# Shaping a minibinder for ribosomal protein bS16

Our target was the bacterial small ribosomal subunit protein bS16.

Target sequence: MVRLRLRRRGRAHHPFYDIVATDARTKRDGKFIERIGYYNPMTQPSTISVNHERAIYWLGVGAQMSDTVRNIFHYDGVLLRRALQRQGRSAEEIERLVEEHRQRVLARYWRNKEKRAARKQRAAQQTATTEEQPSDQA

Starting binder sequence: DPPDNALMFFPSASELESFLREVLEEIGDNREELEEALAFFRGLREGDDGEYTEVIDEIIRLTEERLAAQ

Predicted complex (target, then binder):
Amino acid sequence: MVRLRLRRRGRAHHPFYDIVATDARTKRDGKFIERIGYYNPMTQPSTISVNHERAIYWLGVGAQMSDTVRNIFHYDGVLLRRALQRQGRSAEEIERLVEEHRQRVLARYWRNKEKRAARKQRAAQQTATTEEQPSDQA
Amino acid sequence: DPPDNALMFFPSASELESFLREVLEEIGDNREELEEALAFFRGLREGDDGEYTEVIDEIIRLTEERLAAQ
């Protein structure tokens, strides 16, 4: 059985992961069948790159994705591309829809990050208000 | 190596947790690998802007606990 998973690339001080197709029985540091992309969780935003043709090939032959690879394939549009190809859509339409999807993923994250920053700002203002008022409230 | 398909994205906290747990689960009890992973998790913690604090801190705690059991 083939698995699609992350494999740590190189040495301990390099925060980089390859996305690999591997035999499920192979040790985590053993030989992999093919490298199909990478994931760098240390950039902001995180950086991913996937060879969509190779990813879709492995999915078509029954490869199983780890949870993280599934998330990456969703965000990068691999799963969307596969579905659109099965519907018989044109290559031009597929590329447009996949890129729109990738932009929506990024936009959703930025909205959520803005909401978190607003909560932090509100909490900081509550602390500052308390410091300004406690001595003279009568 | 897909040179023009790079995408920058922000995982949710739960997606990052899944990734970090996958890393820790594959290491097992090897001291050298646990120490390397701990350095990696601490690097992530230093770069965190507060969004992933609880997830990263828990993974660090689990890694330290496993190292202490050696």
């Amino acid at each position: 059985m083939v698995r699609l998973r992350l494999r740590r690339r190189g040495r301990a001080h390099h925060p980089f992961y390859d996305i690999v197709a591997t035999d499920a029985r192979t040790k985590r540091d053993g030989k992999f069948i093919e490298r199909i992309g990478y994931y760098n969780p240390m950039t902001q935003p995180s950086t991913i790159s996937v060879n969509h043709e190779r990813a879709i090939y492995w999915l078509g032959v029954g490869a199983q994705m780890s949870d993280t690879v599934r998330n990456i394939f969703h965000y990068d549009g691999v799963l969307l591309r596969r579905a659109l190809q099965r519907q018989g859509r044109s290559a031009e339409e597929i590329e447009r829809l996949v890129e729109e999807h990738r932009q929506r993923v990024l936009a959703r994250y930025w909205r959520n990050k803005e909401k978190r920053a607003a909560r932090k700002q509100r909490a900081a203002q509550q602390t500052a208000t308390t410091e300004e008022q406690p001595s003279d409230q009568a | 190596d897909p040179p023009d398909n790079a995408l920058m994205f922000f995982p949710s906290a739960s997606e990052l947790e899944s990734f970090l747990r996958e890393v820790l689960e594959e290491i097992g009890d090897n001291r050298e690998e646990l120490e390397e992973a701990l350095a990696f998790f601490r690097g992530l913690r230093e770069g965190d802007d507060g969004e992933y604090t609880e997830v990263i801190d828990e993974i660090i705690r689990l890694t330290e606990e496993r190292l202490a059991a050696q």

The structures and binding effects described here, however believable, were all computed rather than measured.

## 1. Glu15 to Leu and Gly47 to Ala

We began with two binder substitutions, Glu15 to Leu and Gly47 to Ala, and predicted affinity held roughly steady. Glu15 had rested against the target's Asn71 and Tyr75, giving Tyr75 a hydrogen bond that a leucine side chain cannot make. Gly47's backbone had bonded to target Gln44. The variant could not be placed reliably, and the starting sequence remained the working design.

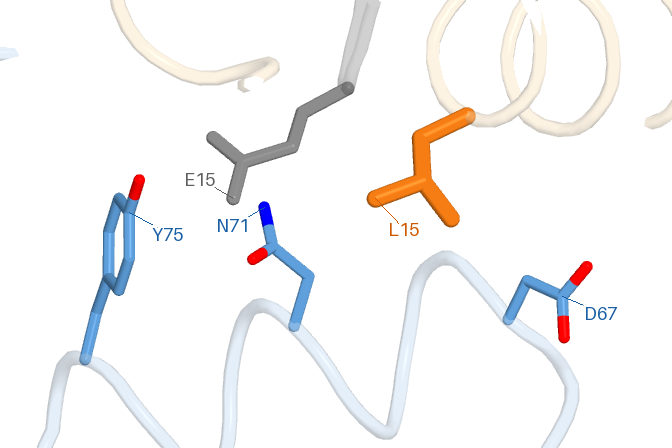
Glu15 to Leu, with the old side chain in gray, the new in orange, and target Asp67, Asn71 and Tyr75 in blue. Only one of the repeated predictions is pictured each time, with dashes for its possible hydrogen bonds; some don't hold up in repeat predictions, and the text doesn't count them.

## 2. Glu22 to Asp

With Glu22 to Asp, predicted affinity fell, and the substitution was dropped. The glutamate had hydrogen-bonded to target Ser66 and Thr68, and to the backbone of Asp67 and Thr68. Aspartate keeps the charge but is one carbon shorter, so it may have lacked the reach, though we had no dependable structure to check.

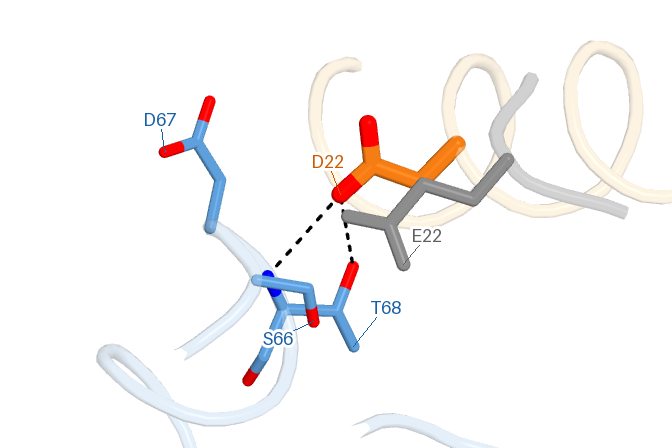
Glu22 to Asp beside target Ser66, Asp67 and Thr68.

## 3. Phe9 to Tyr and Phe19 to Val

Pairing Phe9 to Tyr with Phe19 to Val made predicted affinity fall. Phe9, in the binder's first helix, had touched target Ser46, Ile48 and Tyr75. Phe19, in the second, had nestled among target Leu6, Tyr17, Tyr39 and Thr68. Valine probably filled that space poorly, but the pose was uncertain and the added hydroxyl at position 9 could also have mattered. Neither was kept.

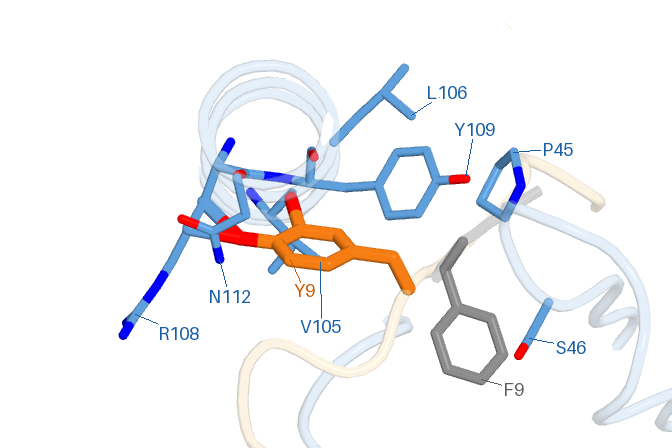
Phe9 to Tyr, with target residues including Ser46, Val105 and Tyr109.

## 4. Phe9 to Met and Phe10 to Ile

Next came Phe9 to Met and Phe10 to Ile, and predicted affinity rose. The binder shifted, with Met9 still against target Ile48 and Tyr75 and now joined to Ser46 by a hydrogen bond between backbones. Ile10, at a loop position that had lacked a steady partner, met target Tyr109, while binder Leu7 reached target Val105. This extra nonpolar contact may explain the gain, and the pair entered the working design.

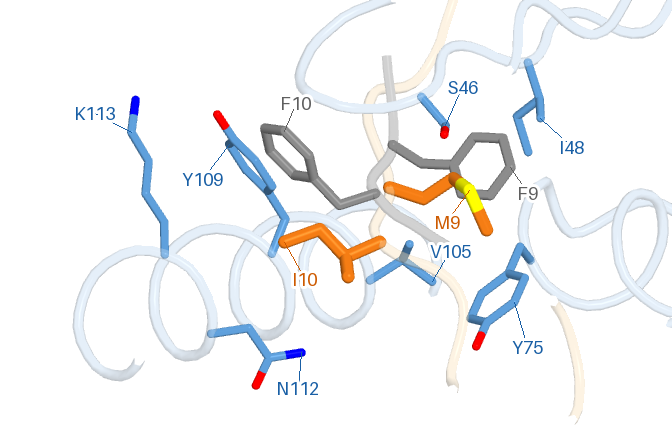
Phe9 to Met and Phe10 to Ile near target Ser46, Ile48, Tyr75 and Tyr109.

## 5. Met9 to Phe

Predicted affinity fell when Met9 to Phe was tried alone. The ring preserved the contacts with target Ser46 and Ile48 but lost Tyr75, and a new hydrogen bond from binder Tyr52 to target Arg116 evidently did not compensate. With Ile10 next door, flexible methionine seemed the better fit, and it stayed.

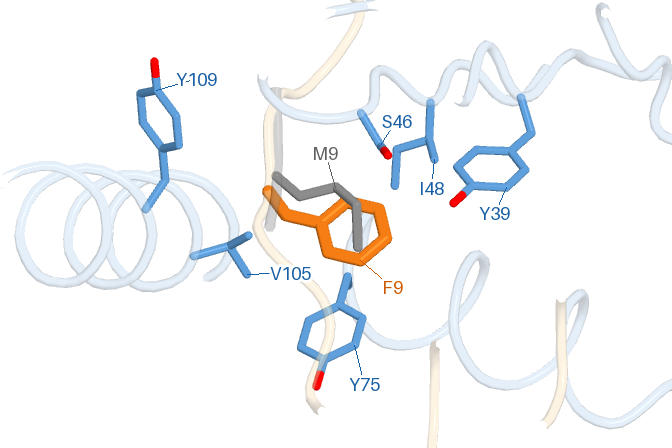
Met9 to Phe among target residues including Ser46, Ile48 and Tyr75.

## 6. Met8 to Asp and Glu26 to Asp

Met8 to Asp with Glu26 to Asp brought a steep fall in predicted affinity. Met8 had lain against target Pro45 and Leu106, while Glu26, in the second helix, had formed a salt bridge with target Arg5. Placing a charge against that nonpolar patch could have been costly, as could shortening the bridge. No trustworthy pose emerged, and the working design stood.

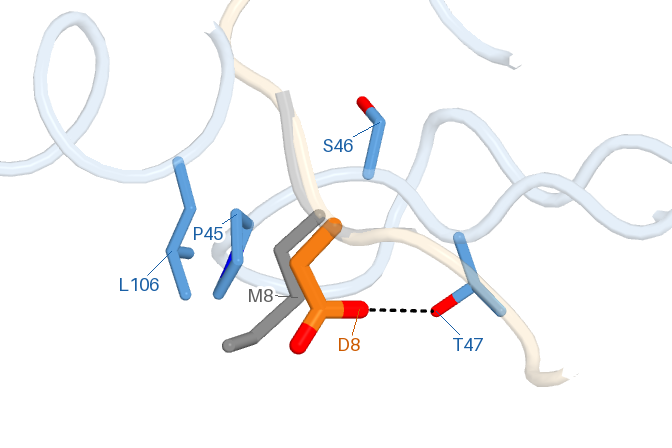
Met8 to Asp with target Pro45, Ser46, Thr47 and Leu106.

## 7. Asn5 to Phe and Phe40 to Leu

After Asn5 to Phe and Phe40 to Leu, predicted affinity fell sharply, and both were discarded. Asn5 had hydrogen-bonded to target Ser49, and Phe40, in the third helix, had covered target Pro15, Pro41 and Met42. One substitution removed a polar group and the other a broad ring. Either could have hurt, and the new contacts were unresolved.

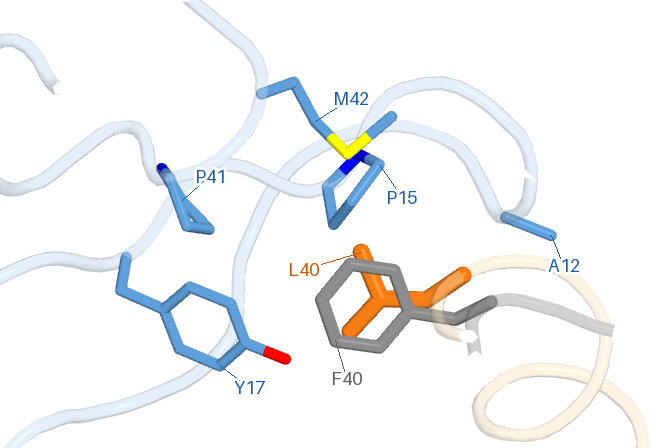
Phe40 to Leu near target Pro15, Pro41 and Met42.

## 8. Glu15 to Asn and Phe40 to Trp

This design combined Glu15 to Asn with Phe40 to Trp, and predicted affinity fell a long way. Tryptophan may have been too bulky for the patch at target Pro15, Pro41 and Met42, or asparagine a poor partner for target Asn71 and Tyr75. Without a reliable structure, these remained guesses. We kept Glu15 and Phe40.

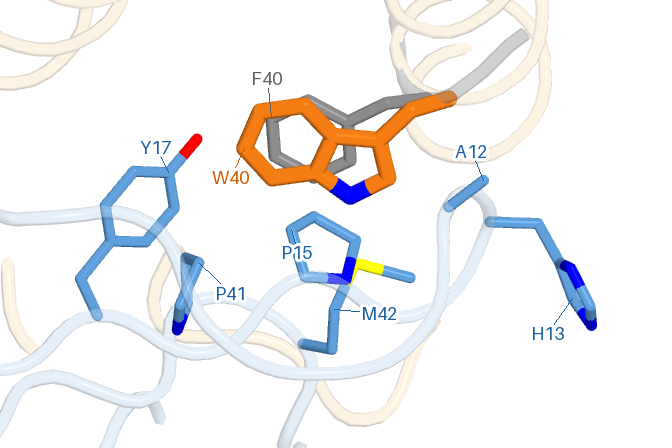
Phe40 to Trp, laid onto the earlier design's pose, near target Pro15, Pro41 and Met42.

## 9. Glu26 to Asp and Gly47 to Ala

When Glu26 to Asp was paired with Gly47 to Ala, predicted affinity rose, and both were carried forward. Asp26 held the salt bridge to target Arg5 and the contact with Arg28, adding a hydrogen bond from its own backbone to Arg28. Position 47 only grazed target Gln44, before and after. The shorter acid apparently suited this basic patch, which cast suspicion on Asp8 in design 6.

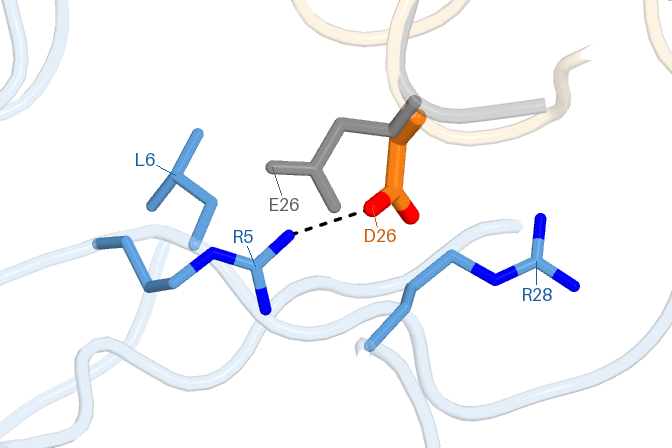
Glu26 to Asp beside target Arg5, Leu6 and Arg28.

## 10. Met8 to Ser and Pro11 to Glu

Met8 to Ser and Pro11 to Glu together produced a rise in predicted affinity. Pro11, in a loop, had hardly reached target Tyr75, whereas Glu11 leaned on it and formed a salt bridge with target Arg108. Met8 had touched target Pro45 and Tyr109. Ser8 instead sat against Tyr109 and Lys113, hydrogen-bonding to Arg116 and, through its backbone, to Asn112.

The binder also moved. Its Leu7 let go of target Ile48 and Arg102, its Pro2 and Pro3 met target Met42, and its Asp4 paired with target Lys113. Better pairing with the target's positive charges plausibly helped, though neither substitution could be credited alone. Both joined the working design.

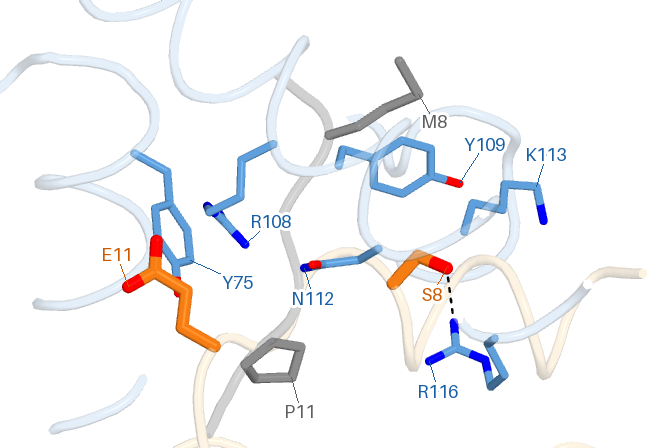
Met8 to Ser and Pro11 to Glu, with the old binder laid onto the new pose, near target Tyr75, Arg108, Tyr109 and Arg116.

## 11. Asp4 to Gln and Phe40 to Leu

With Asp4 to Gln and Phe40 to Leu, predicted affinity fell heavily, so neither stayed. Neutral glutamine could not reproduce Asp4's salt bridges to target Lys113 and Arg116, and leucine offered less surface for target Pro15 and Met42. The pose was uncertain, and once again Phe40 had changed in company, so its share of the loss was unknown.

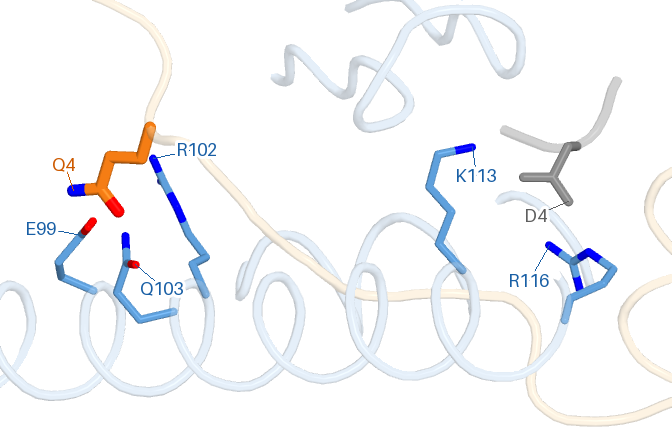
Asp4 to Gln, laid onto the earlier design's pose, with target residues including Arg102, Lys113 and Arg116.

## 12. Ile27 to Phe and Glu36 to Gln

Ile27 to Phe and Glu36 to Gln led to a large fall in predicted affinity and were set aside. Ile27, in the second helix, had had no consistent target partner. Glu36, in the third, had made a salt bridge with target Arg8 and a hydrogen bond with His13. Added bulk and lost charge were both suspects, with no credible pose to separate them.

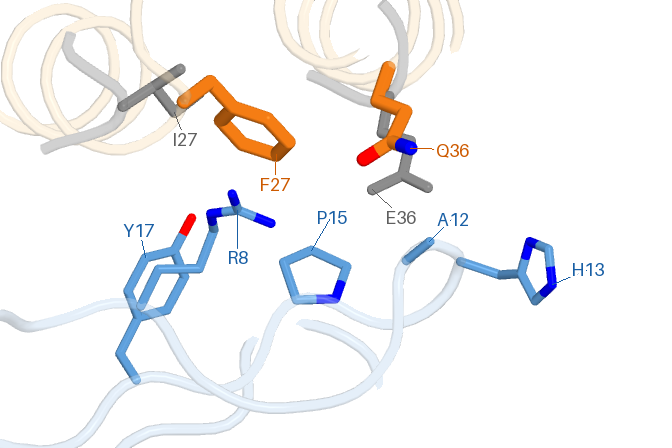
Glu36 to Gln and Ile27 to Phe, with target residues including Arg8, Ala12 and His13.

## 13. Leu7 to Gln and Asp49 to Tyr

For Leu7 to Gln with Asp49 to Tyr, predicted affinity fell far below that of the working design, which was retained. Leu7 had only brushed target Arg116, but Asp49, in a loop, had lain against Arg116 and formed a salt bridge with Arg119. Removing an acid beside two arginines was a plausible cause, although the variant's placement was unclear and Leu7 might have supported the binder's own fold.

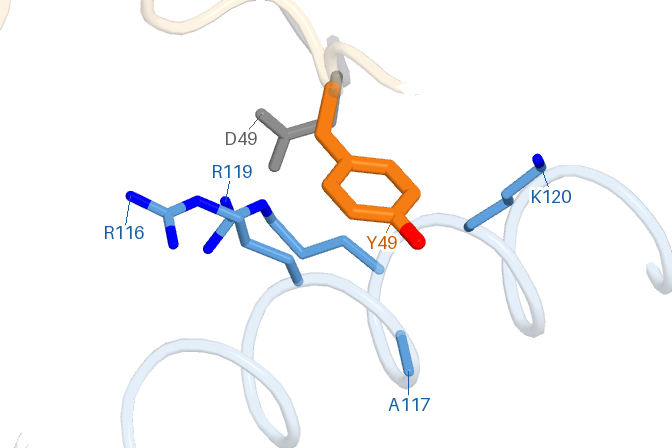
Asp49 to Tyr beside target Arg116, Ala117, Arg119 and Lys120.

## 14. Ala6 to Gly and Glu11 to Gln

Then came Ala6 to Gly and Glu11 to Gln, and predicted affinity fell steeply. Gly6 lost alanine's packing and backbone hydrogen bond with target Pro41. Gln11 stayed against target Tyr75 and Arg108 and bonded to the backbone of Val105, but the salt bridge was gone. As the binder shifted, its Pro2, Pro3 and Asn5 lost contacts with target Met42. Glycine may have loosened the first helix, compounding the missing charge. Neither substitution was adopted.

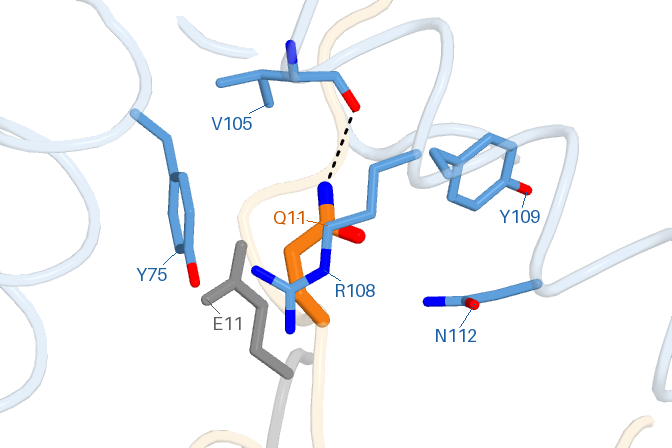
Glu11 to Gln near target Tyr75, Val105, Arg108 and Tyr109.

## 15. Pro3 to Tyr and Glu36 to Ala

With Pro3 to Tyr and Glu36 to Ala, predicted affinity rose, giving a new working design. Tyr3 kept the contact with target Met42 and hydrogen-bonded to His13. Ala36 gave up target Arg8 and His13, touching only Ala12, while binder Glu51 gained a salt bridge to target Arg116. The new bonds may have outweighed the losses. Glu36 was dispensable here, hinting that Phe27 had been the trouble in design 12.

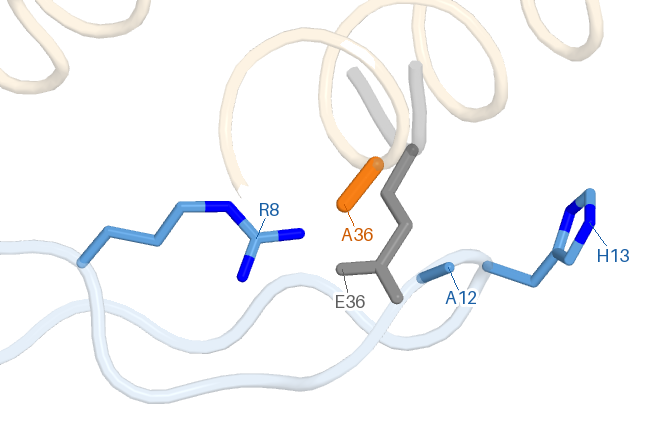
Glu36 to Ala with target Arg8, Ala12 and His13.

## 16. Phe19 to Ile

Phe19 to Ile, on its own, made predicted affinity fall sharply. The ring had touched target Leu6, Tyr17, Tyr39 and Thr68, whereas isoleucine reached only Thr68. Along the same helix, binder Glu22 lost target Leu6, and Asp26 lost its bond to the backbone of target Arg8. Despite contacts gained elsewhere, a smaller, branched side chain seemed unable to fill this site, echoing the valine of design 3. Phe19 stayed.

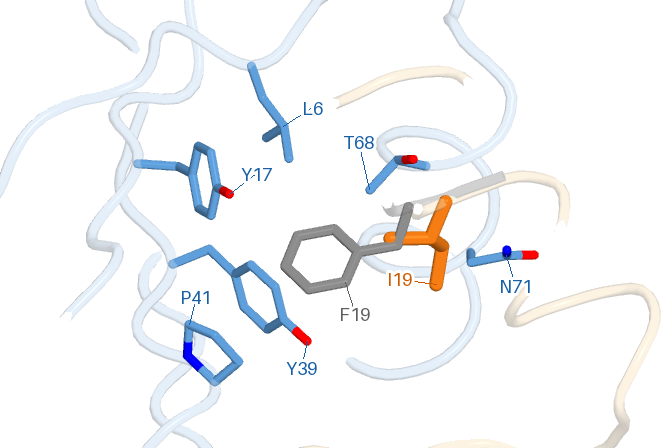
Phe19 to Ile among target residues including Leu6, Tyr17, Tyr39 and Thr68.

## 17. Ile27 to Ala

The single substitution Ile27 to Ala gave a rise in predicted affinity and was kept. Isoleucine had just skimmed target Arg28, and alanine had no steady partner, so direct contacts did not explain the gain. Binder Phe19 gained contact with target Pro41, and Glu33 a salt bridge with target Arg8, perhaps because less bulk let the helices settle.

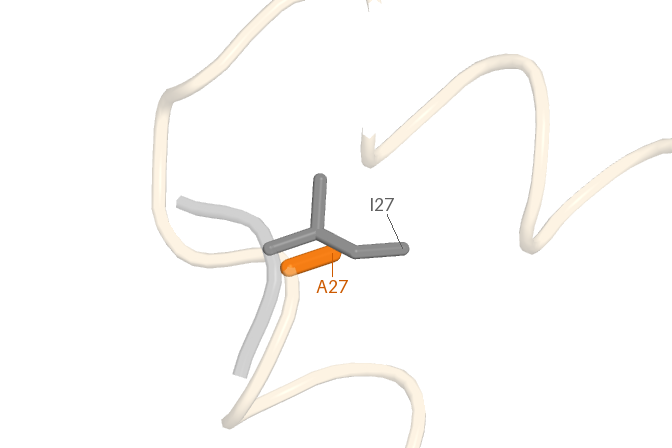
Ile27 to Ala, with no target residue close enough to be drawn.

## What the predictions favored

Design 17 was the best overall, with predicted affinity far above that of the start.

Its sequence: DPYDNALSMIESASELESFLREVLEDAGDNREELEAALAFFRGLREADDGEYTEVIDEIIRLTEERLAAQ

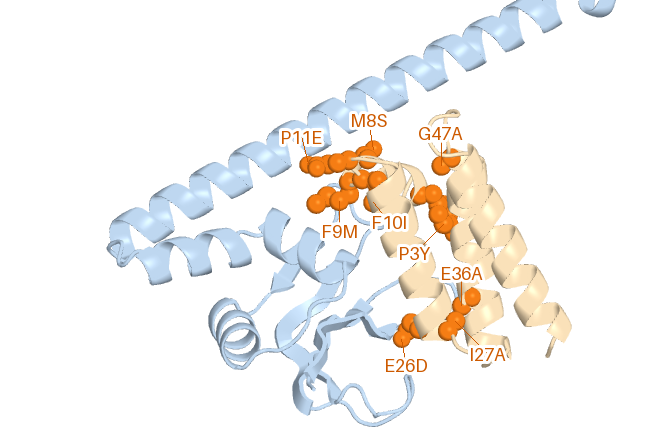
The whole final complex, with the target in pale blue, the binder in pale orange, and side chains that differ from the start as orange spheres.

So what did this target want? The predictions favored nonpolar anchors of particular shapes. The clearest were the binder's aromatic Phe19, among target Leu6, Tyr17, Tyr39, Pro41 and Thr68, and its flexible Met9, against target Ser46, Tyr75 and Tyr109. Phe40, on target Pro15 and Met42, and Ala6, on target Pro41, probably belonged with them, though neither was changed alone.

Around these, the predictions favored acids. Binder position 22 did better with glutamate's reach toward target Ser66 and Thr68, while aspartate served at 26, opposite target Arg5. Paired substitutions also supported Glu11 facing target Arg108, Asp4 and Asp49 facing the target's basic stretch from Lys113 to Lys120, and a small, neutral serine at binder position 8. Not every salt bridge was needed, as Ala36 showed, and position 27 did best when small.

The choices to avoid, by these predictions, were a smaller branched residue at binder position 19, a shorter acid at 22 and phenylalanine at 9. With less certainty, they also argued against replacing Phe40, placing glycine at 6, aspartate at 8 or a ring at 27, and removing the negative charge at 4, 11 or 49.